Changes to a minibinder against the bacterial toxin RelE

Target, the RelE toxin: MPQSERPLIWVGSSRRDLRGFPRQVRREIGQALFAAQQGETDPAAKPLKGFGGRFVVEIIADHADDTWRAVYTVRFPEAIYVLHAFQKKSKRRIVTPKKDMDLIHRRLAEAERLHRERQN
Binder, the 67-residue starting design: EKRFTIEALAEAIKKNKDAREAFAKILKKNGLPIDPEGLKDFSEDDLEFYLDVIYDDDDLKALIKKI

Predicted structure:
């Protein structure tokens, strides 16, 4: 397919969790997902460490004294899979908490399963 | 209501160049620039998500009322 839109696929509760974020945060994350759908990378999006490459990406949005994250992958060509969305209370911690990393790993495996189902 | 408006907007975007151009301008104002013709390939699910992202836009409200 050409460089036109790749649809979003929301893994687990990721869409519901994002819907609970402040409006400005949802707007910033939405802008980054919109860019990803068109094959671009928003300045707020950076590769997430621990996945052996650049295909798992974290969007970082700061609002007031809090930080919100959304994680997506571009590993699969048919869609942008949104894996997780969560809030961090402290701006000084740049490392993703283990609980959130574990969930991202599980949902990446689910995204791979969904990808294989679409290939058949 | 919101569901009904999304279906009408999606249909207008597919069939009506003026609707595509109007919506593309609204998206651009909200930091979501796109070629108007690219909107023809939007899924309704993605459209629903982005309508929620730009909710409270007066031009969007006006466009929805016309559809």
């Amino acid at each position: 397919m050409p460089q036109s839109e790749r649809p979003l696929i929301w893994v687990g509760s990721s869409r519901r969790d994002l819907r609970g974020f402040p409006r400005q945060v949802r707007r910033e994350i939405g802008q980054a997902l919109f860019a990803a759908q068109q094959g671009e990378t928003d300045p707020a999006a950076k590769p997430l460490k621990g996945f052996g490459g650049r295909f798992v990406v974290e969007i970082i949005a700061d609002h007031a004294d809090d930080t919100w994250r959304a994680v997506y992958t571009v590993r699969f060509p048919e869609a942008i899979y949104v894996l997780h969305a969560f809030q961090k209370k402290s701006k000084r911690r740049i490392v993703t908490p283990k609980k959130d990393m574990d969930l991202i790993h599980r949902r990446l495996a689910e995204a791979e399963r969904l990808h294989r189902e679409r290939q058949n | 209501e919101k569901r009904f408006t999304i279906e009408a907007l999606a249909e207008a975007i597919k069939k009506n160049k003026d609707a595509r151009e109007a919506f593309a301008k609204i998206l651009k104002k909200n930091g979501l620039p796109i070629d108007p013709e690219g909107l023809k390939d939007f899924s309704e699910d993605d459209l629903e998500f982005y309508l929620d992202v730009i909710y409270d836009d007066d031009d969007l409200k006006a466009l929805i009322k016309k559809i």

Where does this binder sit on its target? RelE is the toxin half of a bacterial toxin-antitoxin pair. The site combines arginine-rich helices (Arg15, Arg23, Arg26 and Arg27) with a greasy patch made by Leu8, Trp10, Leu18, Leu33 and Phe34 of the target. Gln37 and Gln38 lie on a helix as well, while Gln3, Glu5 and Pro7 are in loops. The binder meets this surface mainly with its fourth helix, helped by the loops on either side of its third helix and by the end of its second.

How far can the answers below be trusted? The structures are predicted, and every statement about stronger or weaker binding is computed from them; nothing here has been measured. Each variant is compared with the parent, the running best design, which at first is the starting design.

What does Asp56Glu do, in the loop after the binder's fourth helix? The substitution is predicted to be harmless: affinity stays about the same, and the parent is kept. Asp56 of the parent forms a salt bridge with the target's Arg23, whereas Glu56 has no steady contact. Glutamate keeps the negative charge but is longer, so the bridge may depend on side-chain length. Its loss seems to cost little here.

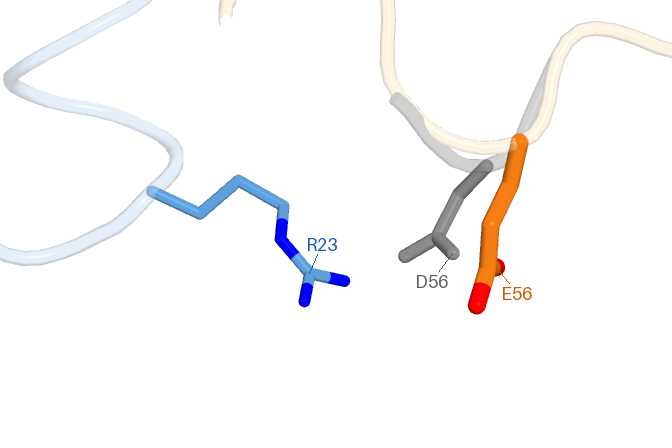
Asp56Glu beside the target's Arg23, with the old side chain in gray, the new one in orange and the target in blue. Dashes in these pictures mark polar contacts in a single prediction; the text counts only contacts that most of the models share.

Can a leucine stand in for the phenylalanine in the middle of the fourth helix, as in Phe49Leu? Predicted binding is weaker, so the parent does not change. Phe49 packs against the target's Leu8, Trp10, Leu18, Gly30 and Leu33. Leu49 keeps Trp10, Gly30 and Leu33 but gives up Leu8 and Leu18. Nearby, the binder's Asp46 also loses its hydrogen bonds to the target's Leu8 backbone and Gln37, although Asp52 and Val53 pick up new contacts. Leucine is greasy but smaller and not aromatic, which probably leaves this pocket less well filled.

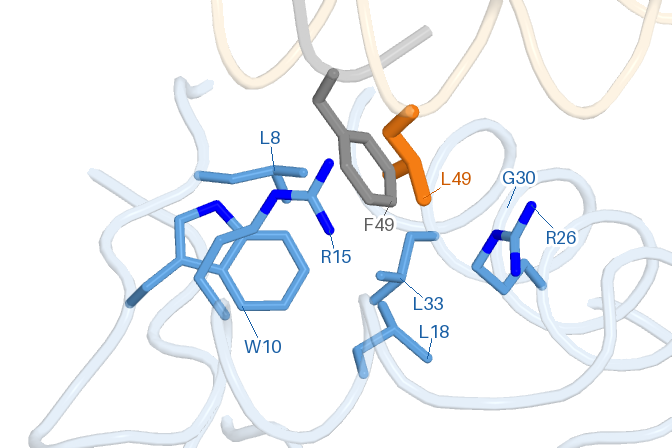
Phe49Leu among the target's Leu8, Trp10, Leu18, Gly30 and Leu33.

What if the tyrosine near the end of the fourth helix becomes a larger aromatic, Tyr55Trp? Predicted affinity decreases, and the parent remains in place. Tyr55 only grazes the target's Arg23, and Trp55 has no steady contact at all. Tryptophan is bulkier and lacks tyrosine's hydroxyl, so it may fit less easily beside the arginine, but such a faint contact explains little of the drop.

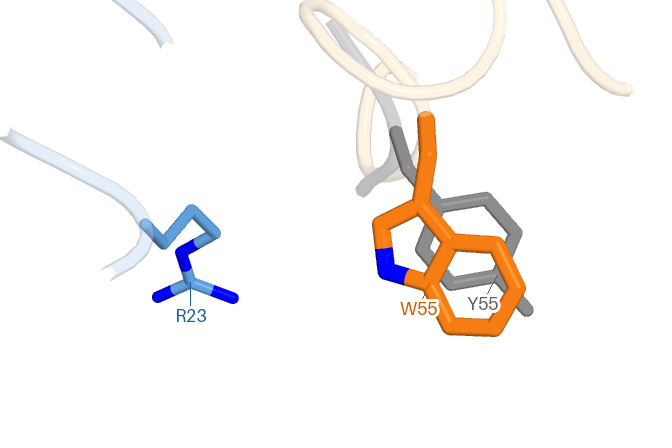
Tyr55Trp near the target's Arg23.

What follows from pairing Ser43Gly, in the loop before the fourth helix, with Asp56Leu? The pair is predicted to be harmful, and the parent stands. Position 43 touches nothing steadily before or after. Leu56 has no charge with which to replace Asp56's salt bridge to the target's Arg23. Elsewhere, the binder's Asn30 loses a backbone hydrogen bond to Gln31, and Asp46 no longer packs against Leu8. Because the two substitutions came together, neither can be blamed alone.

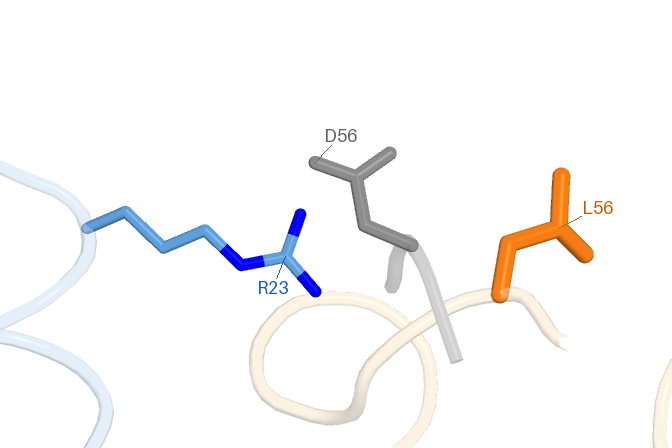
Asp56Leu, one of the two substitutions, near the target's Arg23.

How does the binder respond to Phe42Gln, in the loop after the third helix, made together with Asp56Glu? Predicted binding is far weaker, and the parent carries on. In the parent, Phe42 packs against the target's Glu5 and Phe34. The variant's interface is not predicted reliably, so its new contacts cannot be read. Asp56Glu was harmless by itself, which points toward Phe42Gln, or toward the combination. Glutamine is polar and not aromatic, a likely poor partner for Phe34.

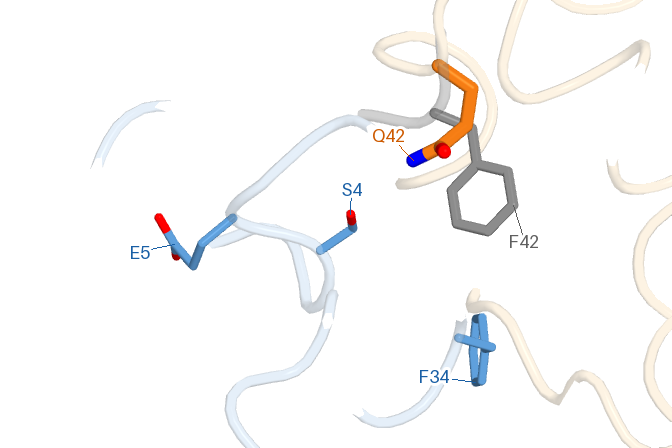
Phe42Gln near the target's Ser4, Glu5 and Phe34.

Would keeping an aromatic ring help, with Phe42Tyr, when Val53Ala is made on the fourth helix at the same time? Predicted affinity drops sharply, so neither substitution is carried forward. The parent's Phe42 packs against Glu5 and Phe34 of the target, and its Val53 against Arg27; the model gives no dependable view of what replaces them. Tyrosine adds a polar hydroxyl and alanine removes greasy surface. Either could hurt, and this variant cannot separate them.

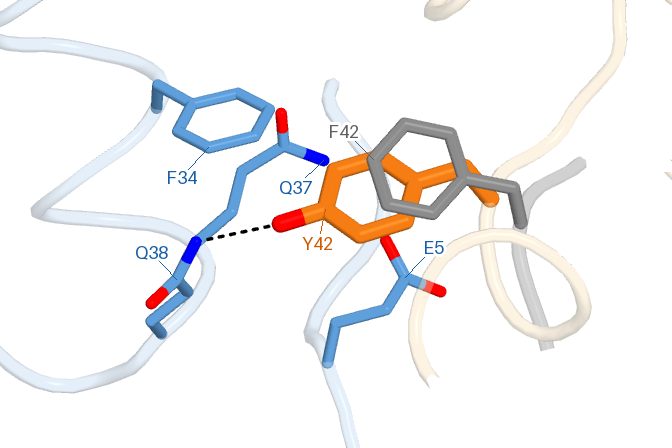
Phe42Tyr near the target's Glu5, Phe34, Gln37 and Gln38.

And if position 42 stays greasy but loses its ring, as in Phe42Leu alone? This is predicted to be very harmful, and the parent is unchanged. Here the effect belongs to position 42 only. Phe42 had packed against the target's Glu5 and Phe34, but the placement of Leu42 is too uncertain to interpret. The likely inference is that greasiness alone is not enough, and that a full aromatic ring suits Phe34 better.

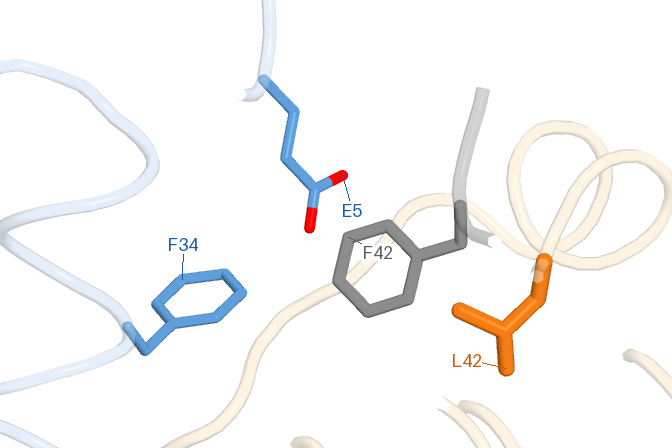
Phe42Leu near the target's Glu5 and Phe34.

What does Pro33Lys do in the loop between the second and third helices? Predicted binding becomes much weaker, and the parent holds its place. Pro33 makes only slight contact with Phe34 and Gln38 of the target, and the pose of Lys33 is unsettled. Contacts this small do not explain so large a fall. Swapping a rigid, nonpolar residue for a flexible, charged one may disturb the loop itself.

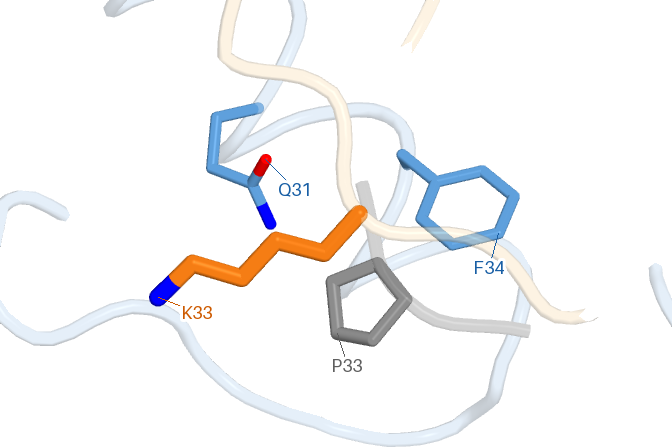
Pro33Lys near the target's Gln31 and Phe34.

What happens on the fourth helix when valine gains a little length, Val53Leu? Predicted affinity increases, and this variant becomes the new parent. Val53 packs against the target's Arg27; Leu53 packs against both Arg26 and Arg27, and its backbone hydrogen-bonds to Arg23 and Arg27. There are losses too: Asn30's backbone hydrogen bond to Gln31, and Tyr50's packing against Gln37. Leucine's larger nonpolar side chain probably covers more of the arginines' carbon chains.

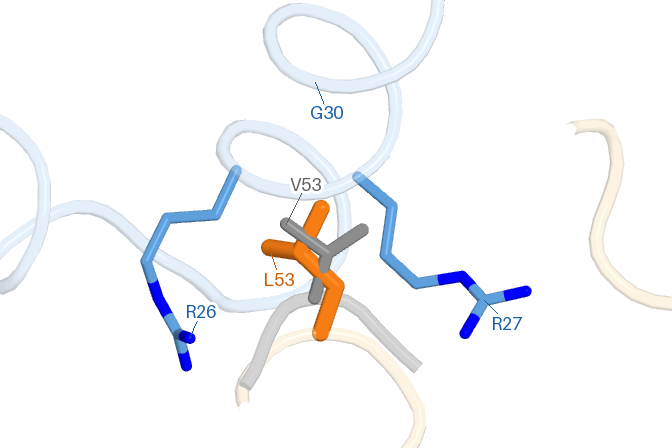
Val53Leu near the target's Arg26, Arg27 and Gly30.

With Leu53 now in the parent, can Phe49 become a tyrosine, Phe49Tyr, alongside Asp56Ser? The pair is predicted to be strongly harmful, and the Leu53 parent is retained. Phe49 sits among the target's Leu8, Trp10, Leu18, Gly30 and Leu33, while Asp56 pairs with Arg23. The new interface is not modelled with confidence. Tyrosine would bring a polar hydroxyl into greasy surroundings, and serine would remove a charge; the two effects remain tangled.

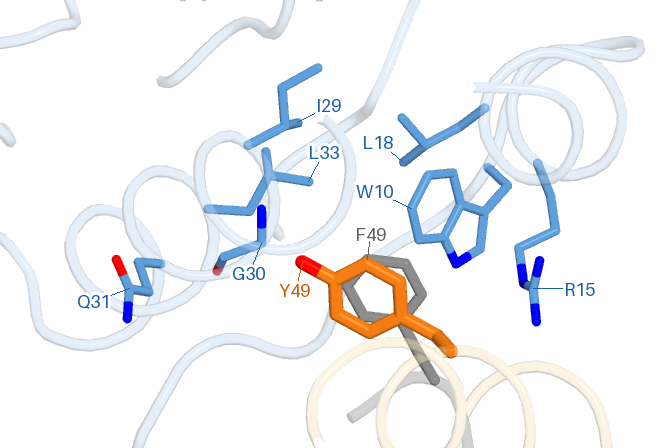
Phe49Tyr near the target's Trp10, Leu18, Gly30 and Leu33.

Does the fourth helix tolerate a proline, Tyr50Pro? Predicted affinity falls steeply, and the parent is not replaced. Tyr50 packs against the target's Gly30 and Phe34, and hydrogen-bonds to Gln37 and to the backbone of Phe34. Proline cannot supply that aromatic ring or hydroxyl, and it usually disrupts helices, so both the contacts and the helix may suffer. The variant's own pose is unclear.

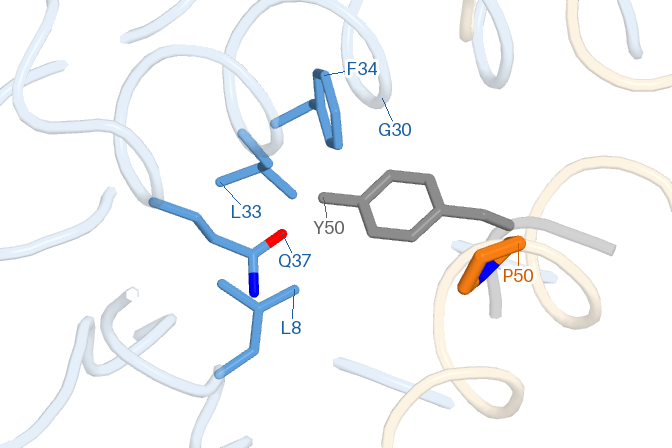
Tyr50Pro near the target's Leu8, Gly30, Leu33, Phe34 and Gln37.

What if two greasy loop residues change together, Leu32Gln and Phe42Val? Binding is predicted to be far weaker, leaving the parent as it was. Leu32 packs against the target's Gln31 and Phe34, and Phe42 also packs against Phe34. No reliable interface emerges for the variant. One substitution is polar and the other smaller, so both probably cover Phe34 less well, though their shares cannot be divided.

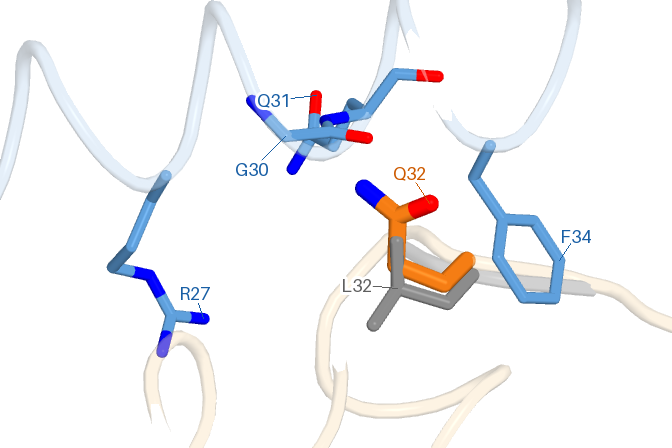
Leu32Gln, laid onto the earlier design's pose, near the target's Arg27, Gly30, Gln31 and Phe34.

Do residues that face away from the contacts matter, as with Glu37His and Gly38His on the third helix? Together they are predicted to be severely harmful, and the parent goes on unaltered. Neither Glu37 nor Gly38 has a steady contact with the target, and the variant's pose is uncertain, so the contacts do not explain the result. Two bulkier rings may upset the binder's own fold, but that is only a possibility.

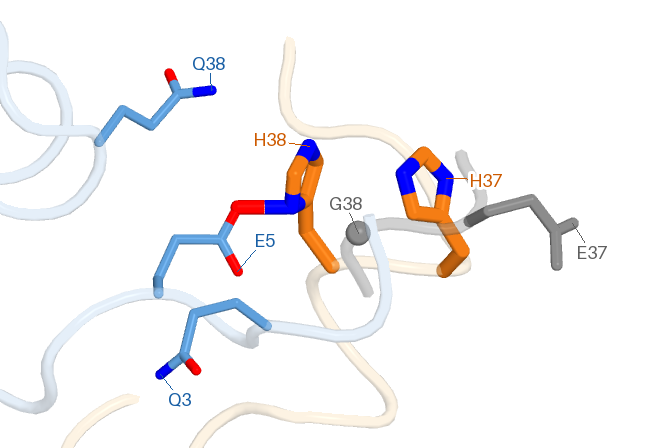
Glu37His and Gly38His, with the target's Gln3, Glu5 and Gln38.

Can two acids trade lengths, with Glu37Asp on the third helix and Asp46Glu on the fourth? Predicted affinity falls by a large margin, and the parent is kept. Position 37 stays out of contact. Glu46 keeps the hydrogen bonds to Gln37 and to the backbone of Leu8, but packs against Pro7 instead of Leu8 and comes close to the target's Glu5. Two negative charges near each other probably repel. The binder's Asp52 also loses a salt bridge with the target's Arg19.

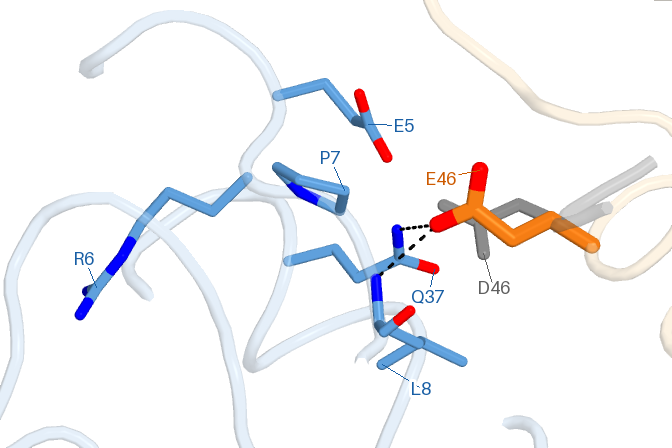
Asp46Glu near the target's Glu5, Arg6, Pro7, Leu8 and Gln37.

Could a positive charge at position 42 exploit the target's acidic Glu5, as in Phe42Arg? The substitution is predicted to be very harmful, so the parent stays. Arg42 does form a salt bridge with Glu5, but the packing of Phe42 against Phe34 is gone. Tyr50 also loses its packing against Gly30 and its hydrogen bond to Phe34's backbone. One new salt bridge apparently does not repay the lost aromatic contact.

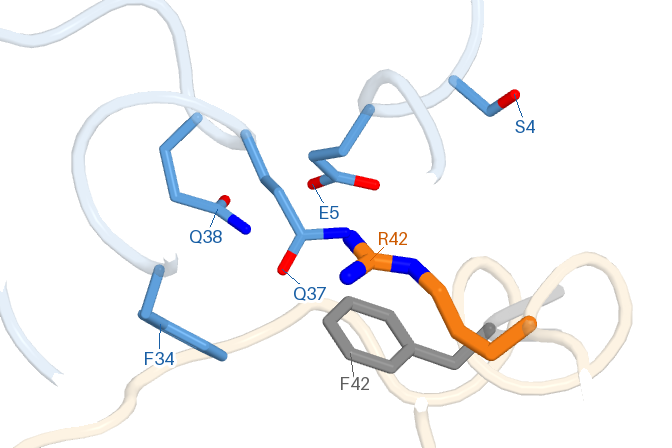
Phe42Arg near the target's Ser4, Glu5, Phe34, Gln37 and Gln38.

What comes of Asp46Phe on the fourth helix, combined with Tyr55Trp? Predicted binding weakens greatly, and nothing is carried forward. Asp46 hydrogen-bonds to the target's Gln37 and to Leu8's backbone; phenylalanine's side chain can form neither bond. The new pose is not dependable. Tyr55Trp was already harmful alone, though less so, which leaves Asp46Phe, or the pairing, as the likely source of the extra loss.

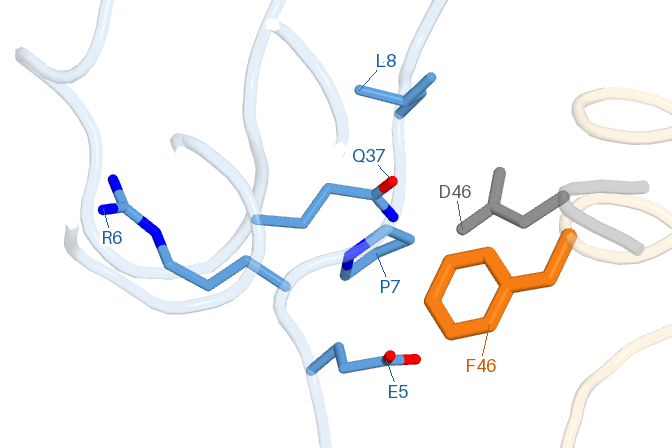
Asp46Phe near the target's Glu5, Arg6, Pro7, Leu8 and Gln37.

And what do Glu1Met, at the binder's start, and Asp41Arg, at the end of the third helix, do together? Predicted affinity increases, and the pair joins Val53Leu in a new parent. Position 1 has no steady contact before or after. Arg41 lightly touches the target's Gln3 and Glu5, where Asp41 touched nothing; exchanging a negative charge for a positive one near an acid is a plausible benefit. Asn30 regains its backbone hydrogen bond to Gln31, while Asp52 loses its salt bridge with Arg19. The two substitutions were not tested apart, so the credit stays shared.

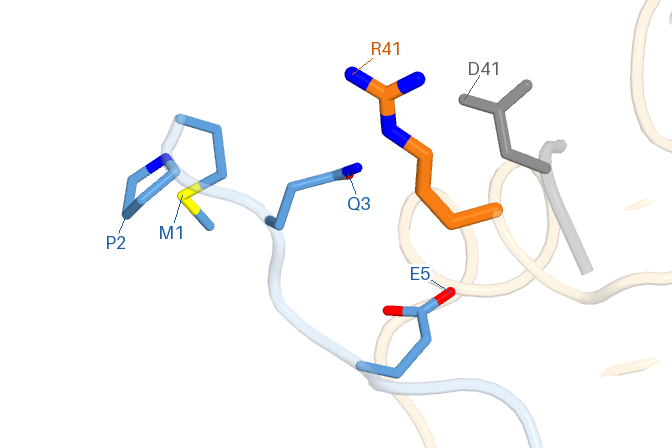
Asp41Arg near the target's Met1, Pro2, Gln3 and Glu5.

Which design ends up on top? It is this last one, carrying Glu1Met, Asp41Arg and Val53Leu, and its predicted affinity is far above that of the starting design.

Final design: MKRFTIEALAEAIKKNKDAREAFAKILKKNGLPIDPEGLKRFSEDDLEFYLDLIYDDDDLKALIKKI

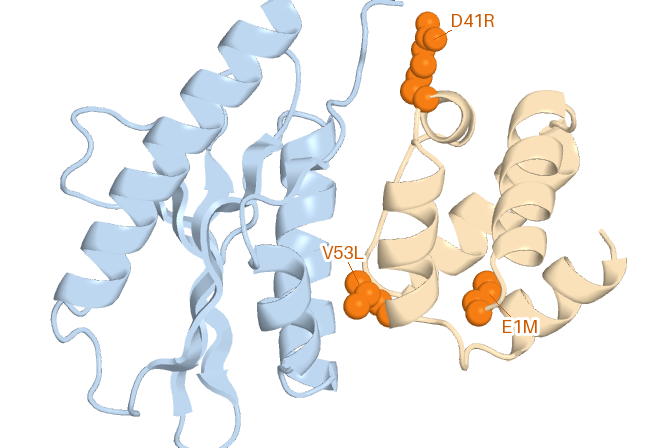
The whole final complex, with the target in pale blue, the binder in pale orange and the changed side chains as orange spheres.

What, then, does this target want from a binder? The predictions favor an aromatic, nonpolar residue at position 42 facing the target's Phe34: leucine and arginine each fail there alone, and glutamine, tyrosine and valine fail in company. They favor phenylalanine at 49 for the pocket around Leu8, Trp10, Leu18 and Leu33, since leucine is weaker and tyrosine fared badly in a pair. Tyrosine at 50 combines packing with hydrogen bonds, and proline is best avoided there. Leucine at 53 suits the carbon chains of Arg26 and Arg27.

Where does charge belong? A short acid at 46 looks favorable for reaching Gln37 and Leu8's backbone, though both replacements came with partners. Near Glu5, extra negative charge is best avoided, and a positive residue at 41 may help, but not at the price of Phe42. The acid at 56 seems less critical, since losing its salt bridge to Arg23 changed little by itself. Finally, Pro33, and perhaps Glu37 and Gly38, are better left alone, even though their contacts do not show why.